Swapping residues in a minibinder against a Sphingomonas DUF306 protein

The target is a DUF306 domain-containing protein from an unclassified Sphingomonas.

Target sequence: MPSSRHLLAFAALLAGDPALAAVPSGSLAKRAWILSEIDGRAVGTRPDEATHVIFGADHRVGGGTGCNSFAGDAIRWSSDRTGTRGRFRFNPTVGMPWTLVQCRPSPAERDGASFWQRMRRPASWRASATQLTSTFADGRIARLTPAPRP

Starting binder: SYILKKFKVDLTITDENGNVTTIPMLYESVVPAADVDDDDGDDNEAEKAAVAKAVLKSVKGFLADLGYDLSKLKVEITGVKKIGQTPVDLQ

A model of the two together, with the target as the first chain:
Amino acid sequence: MPSSRHLLAFAALLAGDPALAAVPSGSLAKRAWILSEIDGRAVGTRPDEATHVIFGADHRVGGGTGCNSFAGDAIRWSSDRTGTRGRFRFNPTVGMPWTLVQCRPSPAERDGASFWQRMRRPASWRASATQLTSTFADGRIARLTPAPRP
Amino acid sequence: SYILKKFKVDLTITDENGNVTTIPMLYESVVPAADVDDDDGDDNEAEKAAVAKAVLKSVKGFLADLGYDLSKLKVEITGVKKIGQTPVDLQ
Repeated sequence: MPSSRHLLAFAALLAGDPALAAVPSGSLAKRAWILSEIDGRAVGTRPDEATHVIFGADHRVGGGTGCNSFAGDAIRWSSDRTGTRGRFRFNPTVGMPWTLVQCRPSPAERDGASFWQRMRRPASWRASATQLTSTFADGRIARLTPAPRP
Repeated sequence: SYILKKFKVDLTITDENGNVTTIPMLYESVVPAADVDDDDGDDNEAEKAAVAKAVLKSVKGFLADLGYDLSKLKVEITGVKKIGQTPVDLQ
């Protein structure tokens, strides 16, 4: 394989291509989740366009819109003792770096942008083995499914 | 009141084979308007250095969360430019 394909796969991963992401095994805290529904509407789930949420180490929330992704500590997660419910908290004074890859316009990209904009307000989450539900500050919801294991 | 500051940041990653990739990023942060002084123009080098440090820390954390071995990557910020600021209401 040409070495430039490794760079493209890496850049696509940073740009939010969840088909290339390694899904951490084990606890919810290292699991990638793919947006499947927002505001009662199904969201397209092509791997290279899928909005994704990662429960990162140190209570970080990471993810992207399929086209672009972000990293950092601006959005953090917490959980109750069961590990199946908790909160997302946004701190606007902590910077939120996003990649600036040029995106093809699509309904899925617009839905992902809407999801992350709402995550800039307090939200709660609930998870089972097959579904994560994010409840936004206005009471509207998004549903996510676990990313396929590679 | 608050100000949203925006920066363009160039992230450069070199893998263990020497392949180099540079990715543009947007970094936004909100600061109290009282903390914004007259020297907050495009040439505030201390501010740019702080932004570079924050972005680098965030990206390294994200890469580690995705399972990358950071000892096999060179991750660096190779550019920072302030691109604007705007008032914001934290509701």

All structures and effects here come from a prediction model, not from measurement, so real binding may differ.

1. In the Thr21→Trp + Val30→Tyr variant, the interaction with the target is predicted to be preserved. On the binder's second strand, Trp21 only grazes a few target leucines, and Tyr30 keeps valine's backbone hydrogen bond and side-chain contact with target Pro92. The extra bulk seems to buy little, so the starting design remains the template.

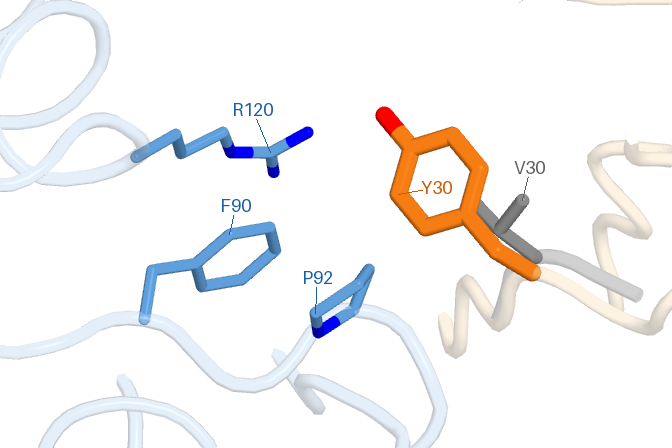
Val30→Tyr near target Phe90, Pro92 and Arg120, with the old side chain gray, the new one orange and target residues blue. Here and below, any dashes link polar atoms that lie close in one sampled model; the discussion ignores those that don't recur across predictions.

2. Here's the takeaway for Leu4→His + Tyr27→Phe: predicted binding holds steady. Position 4 has no lasting target contact either way. Phe27, on the second strand, loses tyrosine's hydrogen bond to the target's Gly95 backbone but still lies against Gly95 and Pro97 as the pose shifts. The hydroxyl looks dispensable. The template is unchanged.

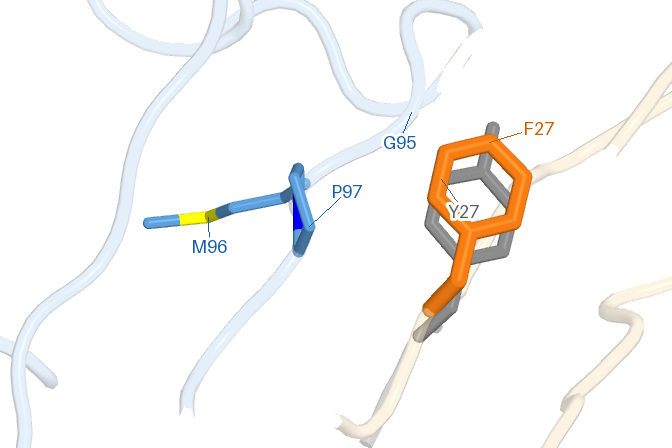
Tyr27→Phe beside target Gly95, Met96 and Pro97.

3. Honestly, the Leu26→Phe + Phe62→Val mutant looks like a big step backward in the model, which cannot place it reliably. In the template, Leu26 pairs its backbone with target Trp98 and touches Leu100, while Phe62 reaches from the helix to target Leu14 and Ala71. Crowding the first spot or underfilling the second could be responsible.

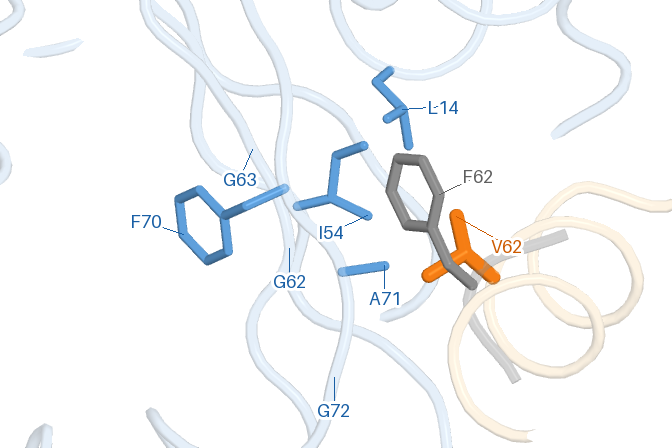
Phe62→Val with target Leu14, Ile54, Phe70 and Ala71.

4. With Leu26→Phe + Gln91→Leu, the interaction is predicted to weaken. Phe26 keeps leucine's contacts with target Trp98 and Leu100, and the binder's last residue stays off the target. A few contacts even appear elsewhere, so the contacts don't explain the drop.

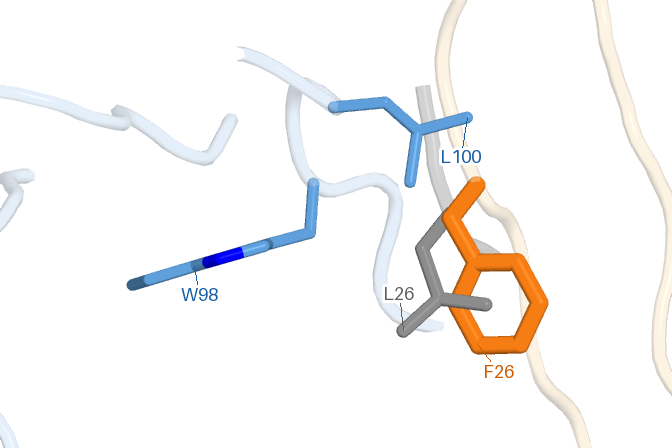
Leu26→Phe beside target Trp98 and Leu100.

5. The takeaway for Leu26→Phe + Leu73→His: modelled binding deteriorates. Phe26 again keeps its partners, and loop position 73 has none, but binder Leu63 and Leu66 lose hold of target Phe10 and Leu13. Every candidate with Phe26 has now fallen behind, which casts suspicion on the ring without isolating it.

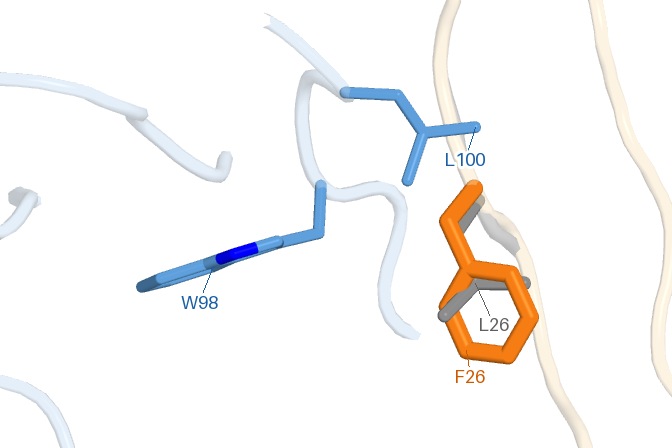
Leu26→Phe with target Trp98 and Leu100.

6. The Ser58→Asn + Asp65→Gln mutant looks much worse in the prediction, with no trustworthy placement on the target. Both positions are on the binder's helix. Ser58 sits against target Ala71 and Pro97, while Asp65 forms a salt bridge with target Arg60 and a hydrogen bond to the Ala57 backbone. Neutral glutamine cannot supply that salt bridge, a plausible part of the loss.

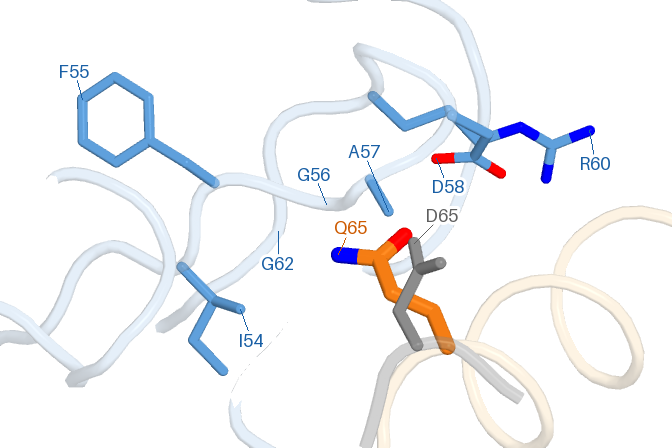
Asp65→Gln near target Gly56, Ala57 and Arg60.

7. In the Met25→Asn + Leu73→Arg variant, the computed interaction is weakened. Met25 lies along target Pro97, Trp98 and Thr99, and the shorter, polar asparagine no longer reaches Pro97. Arg73 makes no steady contact, and binder Leu63 and Leu66 again lose target Phe10 and Leu13. Less nonpolar contact is a likely cause.

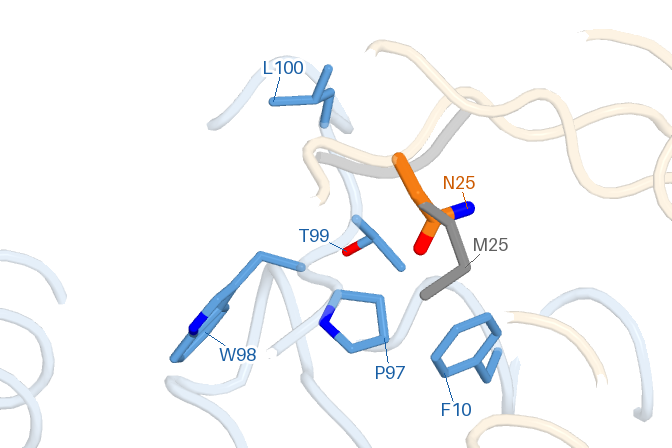
Met25→Asn alongside target Pro97, Trp98 and Thr99.

8. Here's the takeaway for Pro24→Glu + Met25→Lys: predicted binding deteriorates sharply, and the model finds no dependable pose. Pro24 normally rests on target Leu100 and hydrogen-bonds to it backbone to backbone, next to Met25's patch. Two charges probably suit this largely nonpolar stretch poorly.

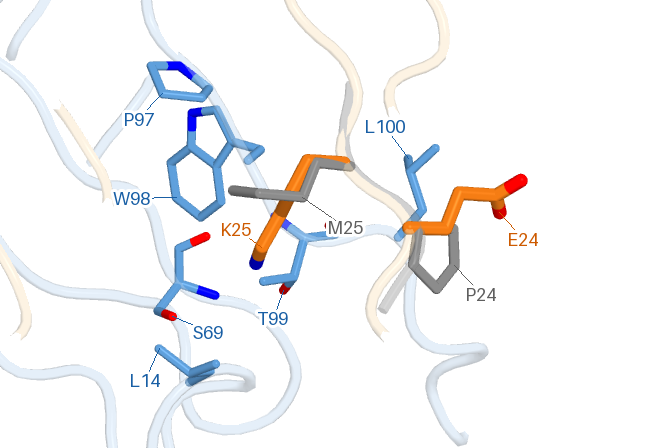
Pro24→Glu + Met25→Lys, laid onto the template's pose, near target Pro97, Trp98, Thr99 and Leu100.

9. Honestly, the Tyr27→Phe + Ser58→Lys mutant looks like a major improvement in the model. Lys58 keeps serine's contacts with target Ala71 and Pro97, and adds Gly72, a salt bridge with Asp73 and a hydrogen bond to the Val94 backbone. Phe27 gives up its hydrogen bond but touches target Met96. The pose shifts, and binder Glu28 loses its salt bridge with target Arg120. Since Phe27 was in a neutral pair earlier, lysine's reach and charge are the likelier explanation. This becomes the template.

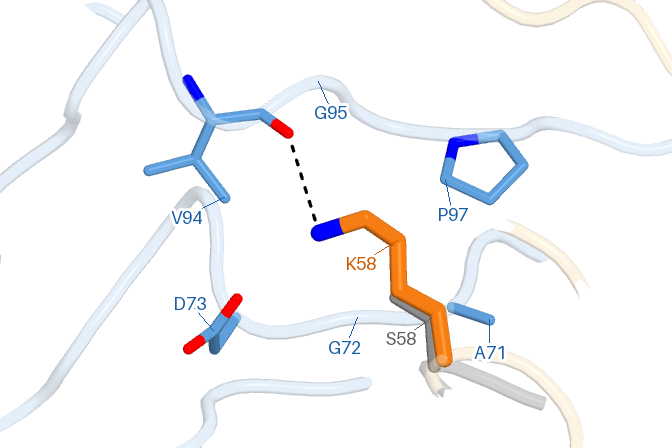
Ser58→Lys among target Ala71, Gly72, Asp73, Val94 and Pro97.

10. For Phe62→Glu + Leu90→Met, the interaction is predicted to weaken. In this template Phe62 covers target Ser69 and Ala71, whereas glutamate touches Phe10 and Ala71. Met90 simply inherits leucine's contact with target Pro92. A carboxylate in nonpolar surroundings is the more obvious suspect.

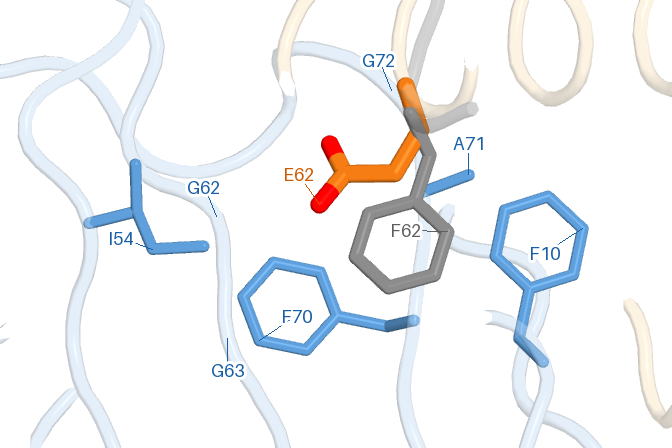
Phe62→Glu near target Phe10, Ile54, Phe70 and Ala71.

11. The takeaway for Leu11→Asn + Thr22→Val: expected binding falls steeply. Leu11, on the first strand, only brushes target Phe10, and neither new residue holds a contact. Yet the pose shifts, and binder Lys58, Phe62 and Asp65 lose target Ala71, Ser69 and Gly56, respectively, despite gains elsewhere. The effect seems indirect, perhaps through the binder's own sheet.

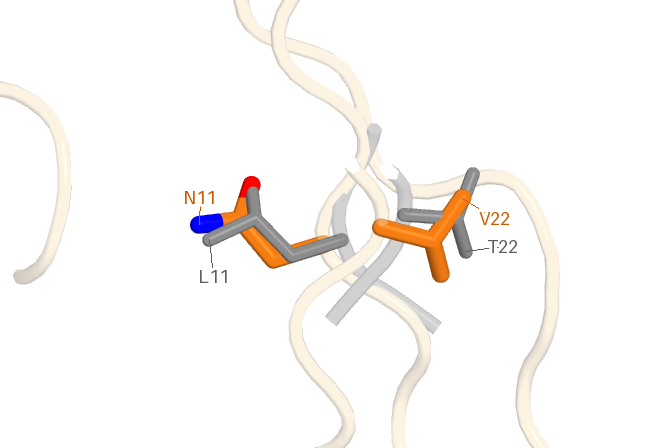
Leu11→Asn + Thr22→Val, with the old binder laid onto the new pose and no target residue close enough to draw.

12. The Lys58→Glu + Asp65→Lys mutant looks like a severe setback in the prediction, with no reliable binding pose. The swaps reverse the binder's charge at both helix salt bridges. In the template's pose, Glu58 would face target Asp73 and Lys65 would face target Arg60, so repulsion is the natural reading.

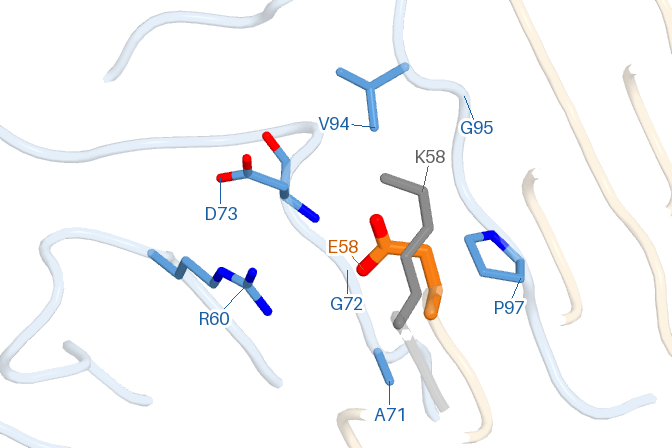
Lys58→Glu near target Ala71, Asp73, Val94 and Pro97.

13. In the Leu11→Gln + Phe27→Tyr variant, the modelled interaction is preserved. Gln11 gives up the faint touch on target Phe10, and Tyr27 keeps target Gly95 and Pro97 but not Met96. Either ring appears to serve at 27, and polarity at 11 cannot by itself explain candidate 11. The template stays.

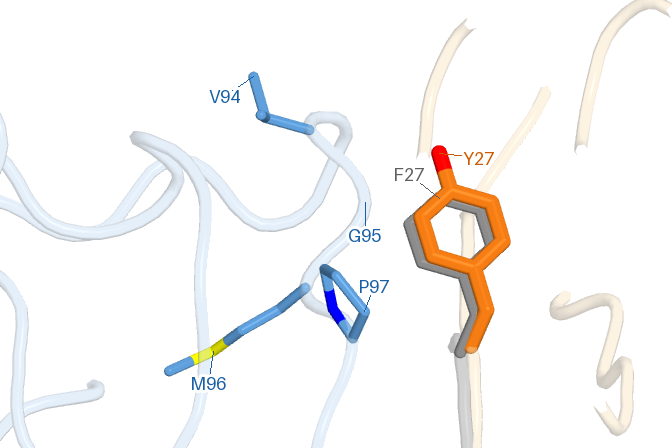
Phe27→Tyr beside target Val94, Gly95, Met96 and Pro97.

14. Here's the takeaway for Ala64→Asn + Asp65→Tyr: predicted binding deteriorates badly. Position 64 stays clear of the target. Tyr65 forfeits aspartate's links to target Gly56, Ala57 and Arg60 and merely skims Ile54. Binder Val55, Lys58 and Phe62 shed contacts too, suggesting that the small acid helps seat the whole helix.

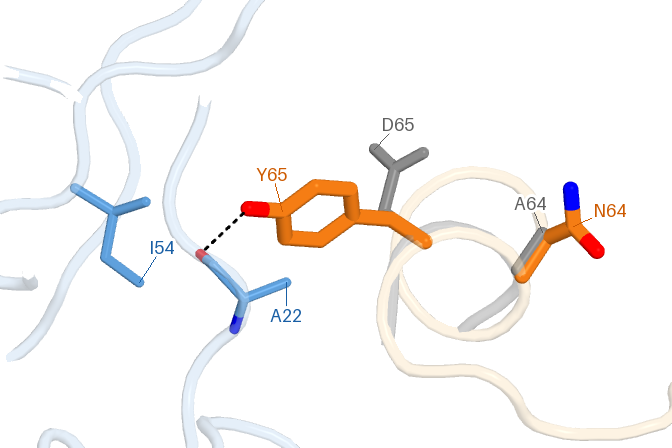
Ala64→Asn + Asp65→Tyr near target Ala22 and Ile54, with the old binder laid onto the new pose.

15. Honestly, the Lys58→Leu + Leu66→His mutant looks like a large step backward in the model. Leu58 still touches target Gly72 and Pro97 but can form neither lysine's salt bridge nor its hydrogen bond. His66 keeps target Ile54 and loses Leu13. The pose shifts, and binder Gly61 drops its hydrogen bond to target Arg60. Both swaps remove plausibly useful chemistry.

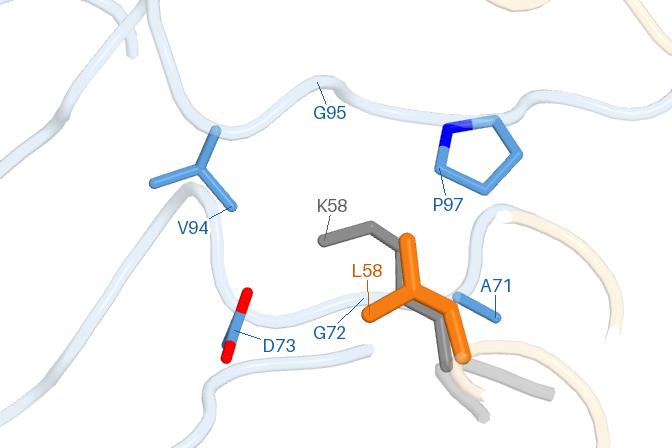
Lys58→Leu among target Gly72, Asp73, Val94 and Pro97.

16. With Val30→Asn + Asp89→Glu, the interaction is predicted to strengthen. Valine's packing and backbone pairing with target Pro92 give way to a hydrogen bond from Asn30 to that proline's backbone. Glu89, like the aspartate, has no steady contact, while binder Tyr2 now meets target Thr93. A polar residue may suit this edge of the interface, though the swaps aren't separated. Both go into the template.

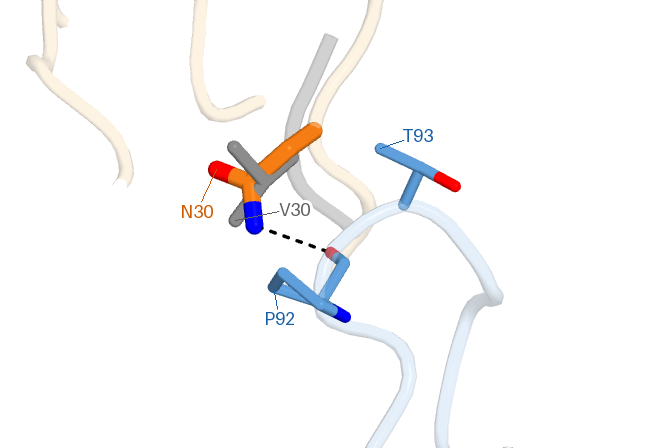
Val30→Asn beside target Pro92 and Thr93.

17. The takeaway for Phe27→Tyr + Lys58→Gln: computed binding deteriorates. Tyr27 adds contact with target Met96. Gln58 keeps the hydrogen bond that Lys58 now makes to the target's Gly95 backbone and adds one to the Asp73 backbone, but loses Ala71 and the salt bridge. Binder Lys57 pairs with Asp73 instead, apparently without making up the difference. Given candidate 13, the missing charge at 58 is the likelier cause.

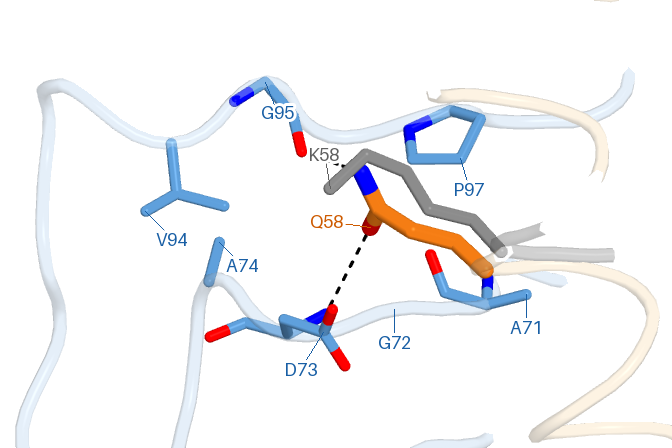
Lys58→Gln near target Gly72, Asp73, Gly95 and Pro97.

18. The Leu26→Val + Leu66→Arg mutant looks like a step backward in the prediction. Val26 keeps leucine's contacts and also leans on target Trp98. Arg66 retains target Ile54 but trades Leu13 for a hydrogen bond to His52, and binder Gly61 loses its bond to target Arg60. As with His66, a polar side chain may be a poor substitute for leucine here.

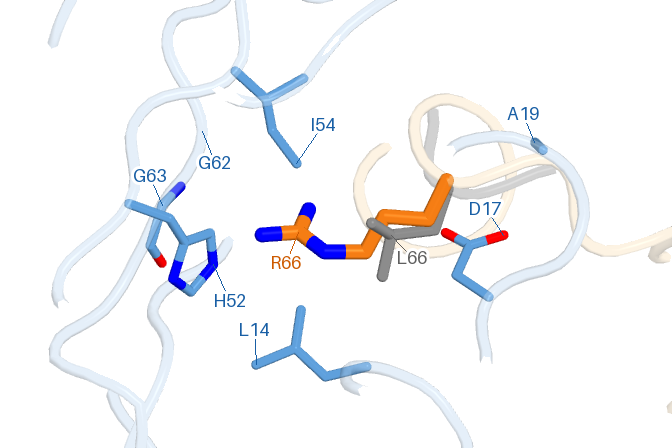
Leu66→Arg near target Leu14, His52 and Ile54.

The best design is candidate 16, carrying Tyr27→Phe + Val30→Asn + Ser58→Lys + Asp89→Glu. It is predicted to bind far better than the starting binder, with a confidently modelled interface.

Final binder: SYILKKFKVDLTITDENGNVTTIPMLFESNVPAADVDDDDGDDNEAEKAAVAKAVLKKVKGFLADLGYDLSKLKVEITGVKKIGQTPVELQ

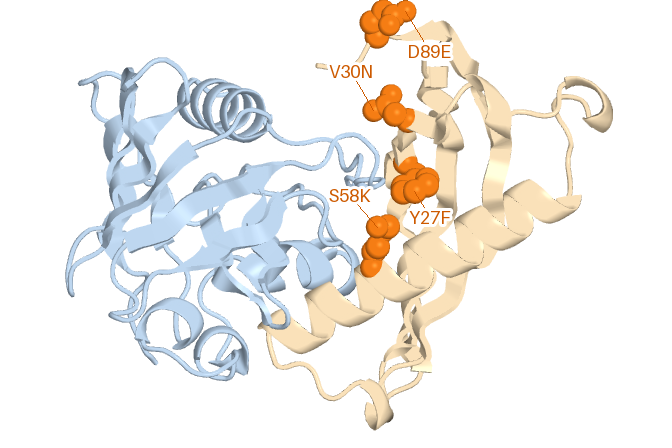
The whole final complex, with the target pale blue, the binder pale orange and side chains that differ from the start as orange spheres.

So what does this target want? The predictions favor a binder strand that pairs its backbone with target Trp98 and Leu100 and presents nonpolar side chains: Pro24, Met25, Leu26 and either Phe or Tyr at 27. Asn30 fits at the edge, by target Pro92. On the helix, they favor Lys58 facing target Asp73 and Asp65 facing target Arg60, with Phe62 over target Ala71 and Leu66 against target Leu13 and Ile54.

Because the swaps came in pairs, the warnings are inferences. The predictions argue against neutralizing or reversing the charges at binder positions 58 and 65, putting polar or charged residues at 24, 25, 62 or 66, shrinking Phe62, and replacing Leu26 with Phe or Val.